# Shaping a minibinder for cysteine dioxygenase

The starting design is a 71-residue minibinder with two helices, set against cysteine dioxygenase type I from Actinocorallia.

Target sequence: MTLTTTEVGAPTLAERARLFAETSDEWLHRVRLDPQGRWYERIEGDEDYEVWIISWLPGQSTGFHDHGGSAGAFAVVLGELEEATLRAEQALSGGRVRHFGTHHIHDVRNVSAAPAVSVHVYSPPLSTMNRYDLTPEGELTVLKTESAEEW

Starting binder: MRSRSNLSSETLKGTLEFLERFLERAKTLLKRVEENDGDEEKLEELRASIREIKREYRRVKREYERRQRQQ

Computed backbone of the complex, before any changes:
């Protein structure tokens, strides 16, 4: 009973991501750009879910990672991002919502020439995250495990 | 130890263009709130954000120009 993310009538993660993306005028003024790495800020959350906003200068990326057992959804609010998994790469823009289950591994990247801004929803709130390296042979190996206390 | 900035001139230029558009959106929102709502706390919050965006724009512009002179 630890991870009930939806009650009858409660929004799904995808619906929450869409709502925040559609109301970005309420929070865009908070966004900053950081040349040393992605900028991010947690703008909402409780014991059931959390919401992060992230900015991405050209060339910034997450690297391959998972979500420590949390499910999630995200949308690109400004600019363009690319999501890569082991099997596919897909461009994201225009408020399109991506959602994923508890074991999803992906790399999200800004491969464009301009900054991007995205909104991300997780349930339960992130606690850990494994980071992976992709070998030349196409295999993922765990580089390290991060905890939420580091963020 | 020196401060590290890894932004290329192309990235700095793209950042300036982004901030210009972001500033335009923020100013448009401020104008709509002024015309329709009039809540002074909200208005000052938005004006403060616009000042911060302008400060960031000037900072990035100085770095961009500095890089251009070094080439």
């Amino acid at each position: 009973m630890t991870l009930t993310t939806t009650e009858v009538g409660a929004p799904t993660l995808a619906e929450r991501a869409r709502l925040f993306a559609e109301t970005s005028d309420e929070w865009l003024h908070r966004v900053r750009l950081d040349p040393q790495g992605r900028w991010y800020e947690r703008i909402e959350g409780d014991e059931d879910y959390e919401v992060w906003i992230i900015s991405w200068l050209p060339g910034q990326s997450t690297g391959f990672h998972d979500h420590g057992g949390s499910a999630g959804a995200f949308a690109v609010v400004l600019g363009e991002l690319e999501e890569a998994t082991l099997r596919a790469e897909q461009a994201l823009s225009g408020g399109r919502v991506r959602h994923f289950g508890t074991h999803h591994i992906h790399d999200v990247r800004n491969v464009s020439a301009a900054p991007a801004v995205s909104v991300h929803v997780y349930s339960p709130p992130l606690s850990t995250m494994n980071r992976y390296d992709l070998t030349p042979e196409g295999e993922l190996t765990v580089l390290k495990t991060e905890s939420a206390e580091e963020w | 130890m020196r401060s590290r900035s890894n932004l290329s001139s192309e990235t700095l230029k793209g950042t300036l263009e982004f901030l210009e558009r972001f500033l335009e959106r923020a100013k448009t929102l401020l104008k709509r709130v002024e015309e329709n709502d009039g809540d002074e706390e909200k208005l000052e919050e938005l004006r403060a954000s616009i000042r911060e965006i302008k400060r960031e724009y000037r900072r990035v512009k100085r770095e961009y120009e500095r890089r251009q002179r070094q080439q």

All structures and outcomes here come from computation; no affinity has been measured.

On the binder's first helix, T11 rests on target P58, and F18 lies against the nonpolar target residues L33, L78 and P115. Farther along, binder F22 meets target L28, while R25 and L29 engage target D25, the arginine through a salt bridge. On the second helix, K42 pairs with target E26 and S49 touches target H29. Each step changes the running best, initially this design.

## 1. F18A

The F18A variant is predicted to bind far less strongly than the running best. Alanine removes the ring that lay against target L33, L78 and P115, and no reliable pose emerges. That ring probably helps anchor the binder.

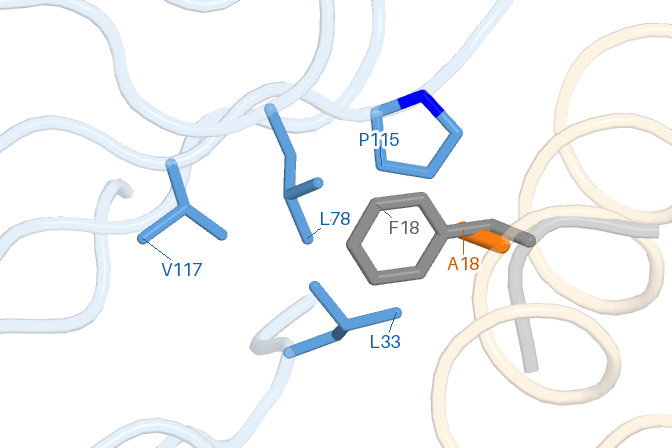
F18A overlaid on the earlier pose near target L33, L78 and P115, with the old side chain gray, the new one orange and target residues blue. The close-ups each come from a single predicted structure, whose polar contacts are dashed; the text counts only contacts that most of the models share.

## 2. R25M/K42R

Against the target, R25M/K42R is predicted to perform worse than the running best. Methionine touches target D25 and L28 but cannot form a salt bridge, while R42 keeps the pairing with target E26. Losing the charge at 25 may be the cost, although binder R32 now pairs with D25 and neither change is tested alone.

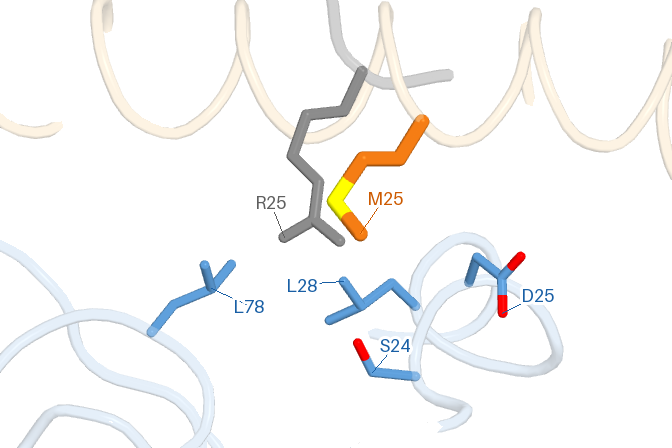
R25M beside target S24, D25 and L28.

## 3. F18Y

In terms of predicted binding, F18Y is a setback. Tyrosine keeps phenylalanine's contacts and also reaches target V117, but its hydroxyl may be poorly accommodated among these nonpolar side chains.

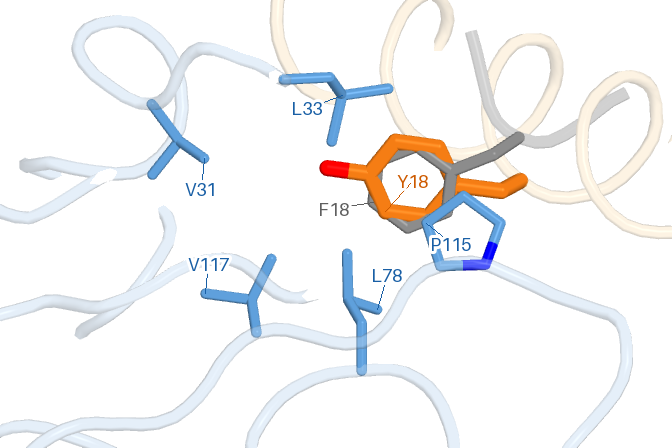
F18Y among target L33, L78, P115 and V117.

## 4. E10Q/S49Y

With E10Q/S49Y, the binder is expected to bind less readily. Q10 settles against target A113, which glutamate only grazed. Y49 keeps target H29, reaches R32 and hydrogen-bonds to the backbone of L28. These added contacts do not explain the decline.

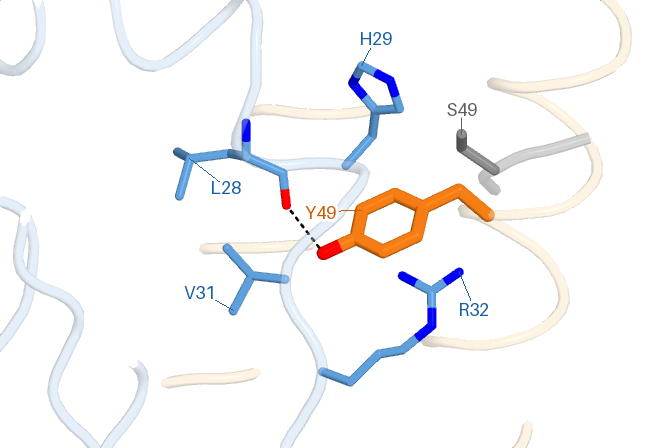
S49Y near target L28, H29 and R32.

## 5. T11F/E56F

Modelling T11F/E56F suggests much poorer binding. Originally T11 sat on target P58 and E56 only brushed target L33; with both replaced, the binder has no dependable placement. Either bulky ring could be responsible.

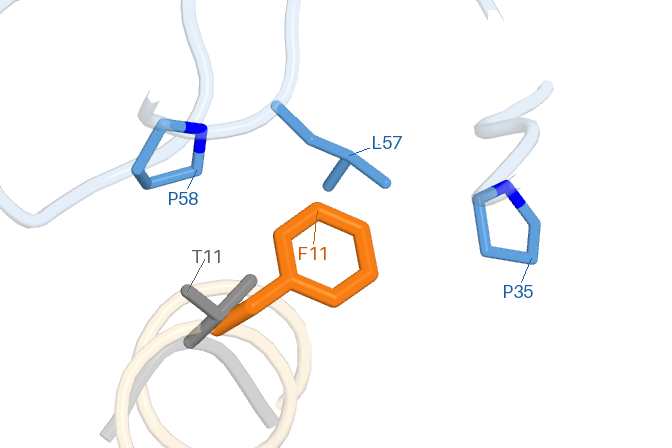
T11F overlaid on the earlier pose near target P35, L57 and P58.

## 6. L46V

The L46V variant is predicted to bind more strongly and becomes the running best. Leucine had no consistent contact with the target, whereas valine rests against target H29. The shorter, branched side chain may let the second helix fit more snugly against the histidine ring.

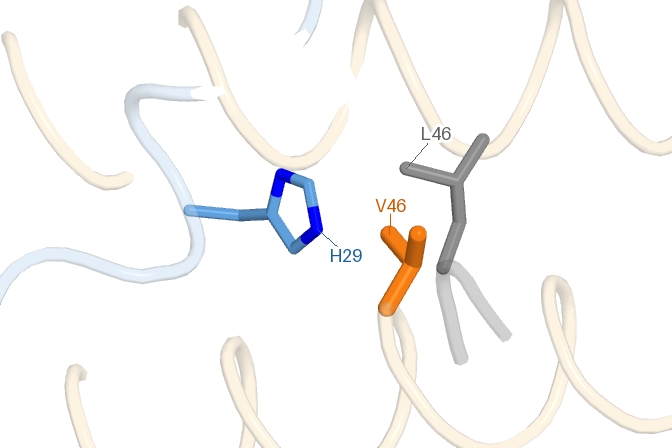
L46V beside target H29.

## 7. T11W/G14A

T11W/G14A is predicted to perform worse than the running best. W11 adds target A113 to the existing P58 contact, and A14 presses on target A114, which glycine only skimmed. Elsewhere, binder E45 loses its hydrogen bond to target H29 and R25 leaves target L28, so the added bulk may shift the whole binder.

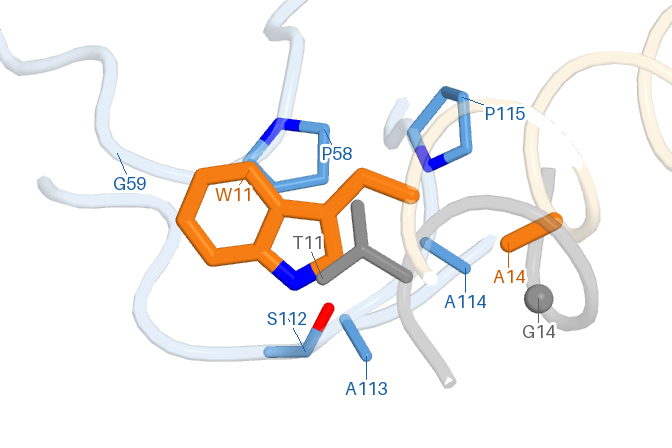
T11W/G14A near target P58, A113, A114 and P115.

## 8. T15F/K42Y

For predicted binding, T15F/K42Y is a step backward. F15 extends beyond threonine's partner, target P115, to L33 and L57. Y42 lies on target H29 and hydrogen-bonds to the backbone of E26, residues that lysine now only brushes. The richer contacts leave the loss unexplained.

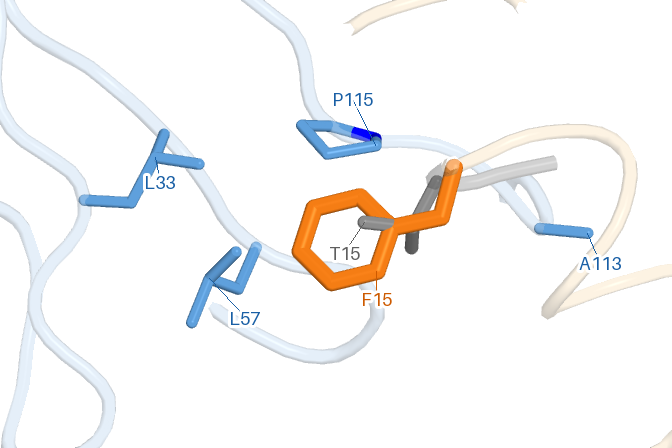
T15F near target L33, L57 and P115.

## 9. E10R/L29M

With E10R/L29M, the binder is expected to bind about as before, so the running best stays. Position 10 touches target A113 with either charge. Position 29 moves from target H29 to E26, and binder E45 loses its hydrogen bond to H29, with little apparent net effect.

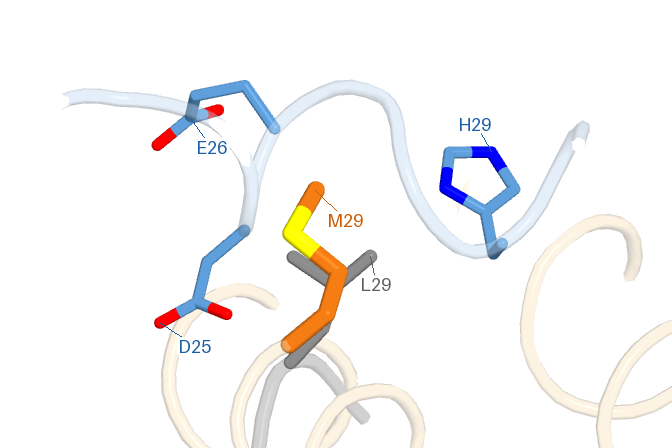
L29M near target D25, E26 and H29.

## 10. T11E/S49A

Modelling T11E/S49A suggests much better binding, and both changes are carried forward. E11 keeps target P58 and adds A113, while binder L7 also comes to rest on P58. A49 gives up serine's hydrogen bond to the backbone of target H29 but still sits against that residue. Glutamate's longer reach and alanine's small size and helix preference could both help; their shares cannot be separated.

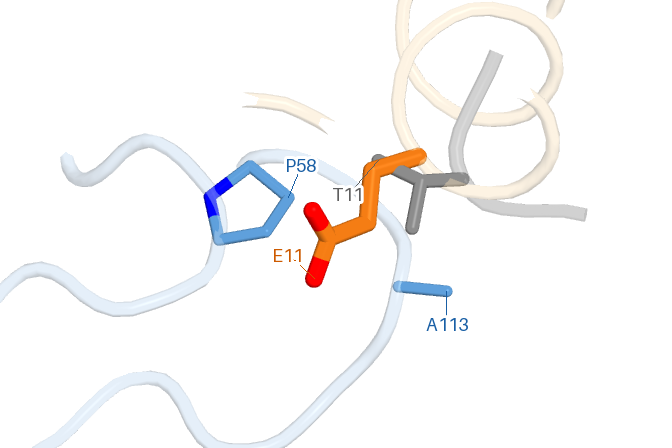
T11E beside target P58 and A113.

## 11. L7Y

The L7Y variant is predicted to bind about as strongly as the running best and is not kept. This loop position trades target P58 for L57, and binder R2 gains a hydrogen bond to the P58 backbone. The exchange appears roughly even.

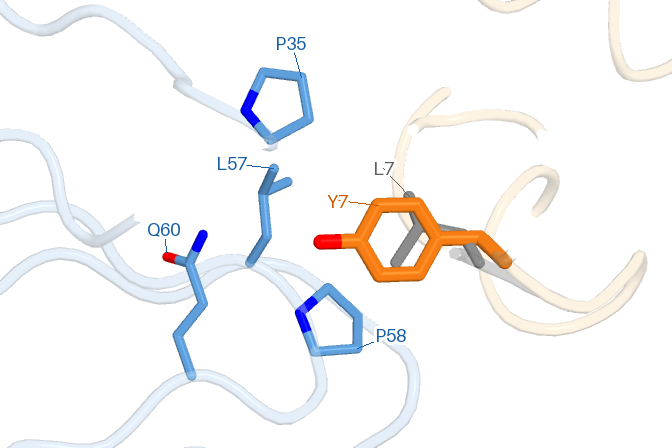
L7Y near target L57 and P58.

## 12. L7F

L7F is predicted to perform on par with the running best, so leucine stays. Phenylalanine retains target P58 and adds L57. As with tyrosine, the loop seems to tolerate a ring without profiting from it.

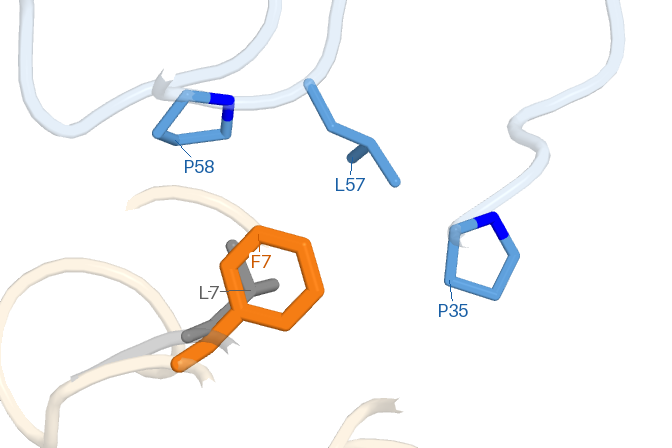
L7F near target P35, L57 and P58.

## 13. T15H

In predicted binding, T15H loses ground. Histidine touches target P115 as threonine did, but binder L7, L19 and E52 lose target P58, L33 and R32, respectively. A ring here may disturb how the binder sits, which would also fit the earlier variant containing T15F.

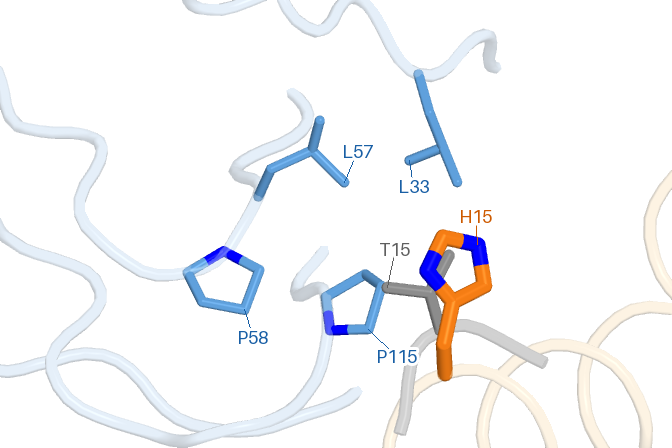
T15H near target L33, P58 and P115.

## 14. S3H/R4Q

With S3H/R4Q, expected binding is essentially unchanged, and the running best stands. H3 gives up serine's contact with target P35 and its hydrogen bond to Q36, while Q4 sits more firmly on P35 than arginine did. These effects may cancel, or simply matter little.

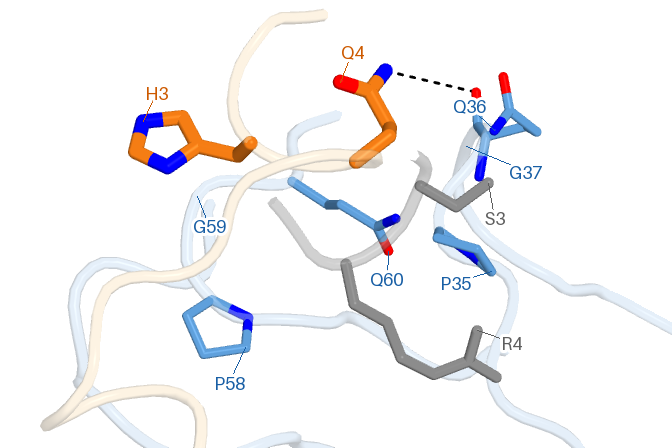
S3H/R4Q near target P35 and Q36, with the old binder overlaid on the new pose.

## 15. G14W/F18I

Modelling G14W/F18I suggests far poorer binding, with no credible pose. Tryptophan may crowd target A113, A114 and P115, which glycine just cleared. Isoleucine also removes the ring that met target L33, L78, P115 and V117. Either could be enough.

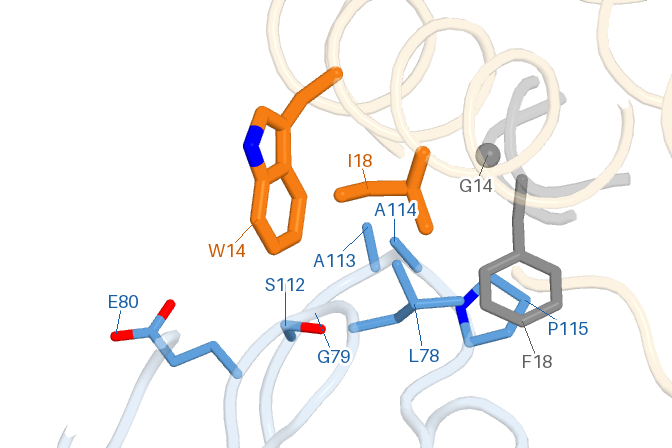
G14W/F18I near target L78, A113, A114 and P115.

## 16. A26L/R55I

The A26L/R55I variant is predicted to bind more strongly and becomes the running best. L26 reaches target H29, where alanine made no lasting contact; position 55 has no stable partner before or after. Binder K42 and E52 gain salt bridges to target E26 and R32, while F18 loses target L33 and V117 and binder L29 leaves H29. Leucine against the histidine is a plausible cause, but R55I could contribute indirectly.

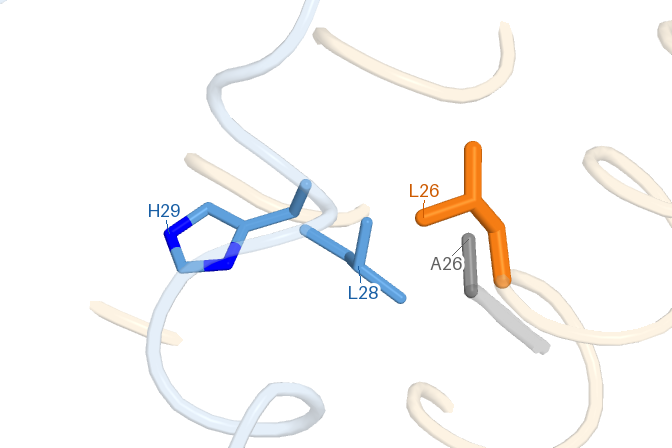
A26L beside target L28 and H29.

## 17. L7I/A49T

L7I/A49T is predicted to perform worse than the running best. I7 loses target P58, and binder E11 loses target A113. T49 stays on target H29 and restores a hydrogen bond to its backbone, and the F18 and L29 contacts lost in the previous step return. The weaker hold around P58 may outweigh these gains, though neither change is isolated.

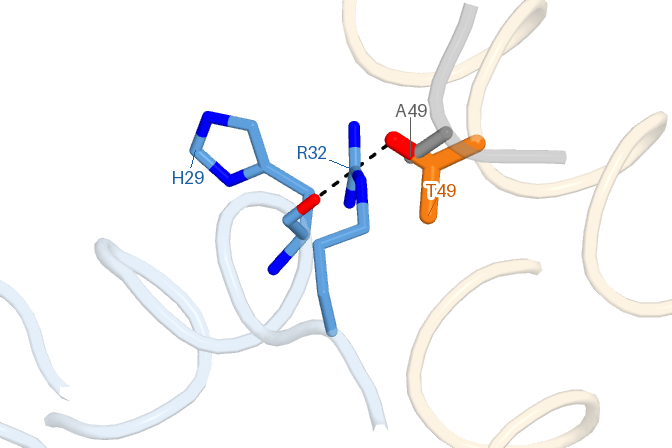
A49T beside target H29 and R32.

## What this target wants

The best design overall comes from step 16 and carries T11E/A26L/L46V/S49A/R55I. It has a confidently modelled interface and is predicted to bind far better than the start.

Final binder: MRSRSNLSSEELKGTLEFLERFLERLKTLLKRVEENDGDEEKLEEVRAAIREIKIEYRRVKREYERRQRQQ

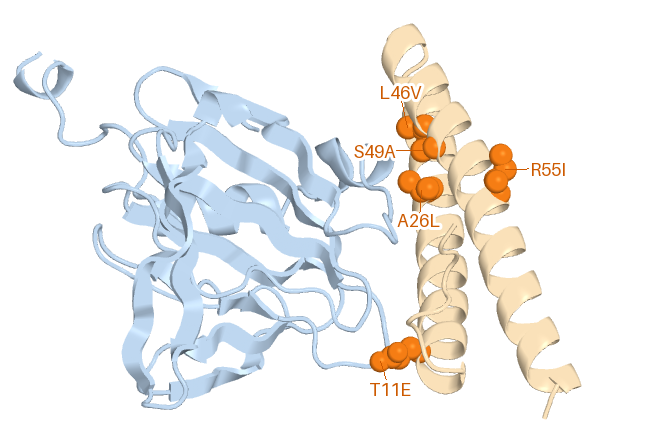
The final complex, with the target pale blue, the binder pale orange and side chains that differ from the start shown as orange spheres.

The predictions favor phenylalanine at binder position 18, against target L78 and P115, with L19 on target L33 and F22 on target L28 and V31. Around target H29, they favor aliphatic side chains: leucine at 26, valine at 46 and alanine at 49, though only valine's benefit is shown alone. Binder E45 adds a hydrogen bond to that histidine.

Complementary charges border this patch: binder R25 and R32 pair with target D25, K42 with target E26, and E52 with target R32. At the other end, the favored design has glutamate at 11 spanning target P58 and A113, glycine at 14 and threonine at 15. Position 7 accepts leucine, phenylalanine or tyrosine.

The predictions argue against alanine or tyrosine at 18 and histidine at 15. Rings at 11, 14 or 49, phenylalanine at 15 and loss of the charge at 25 also look unfavorable, although each comes paired with another change. Extra contacts or hydrogen bonds alone are no assurance of better predicted binding.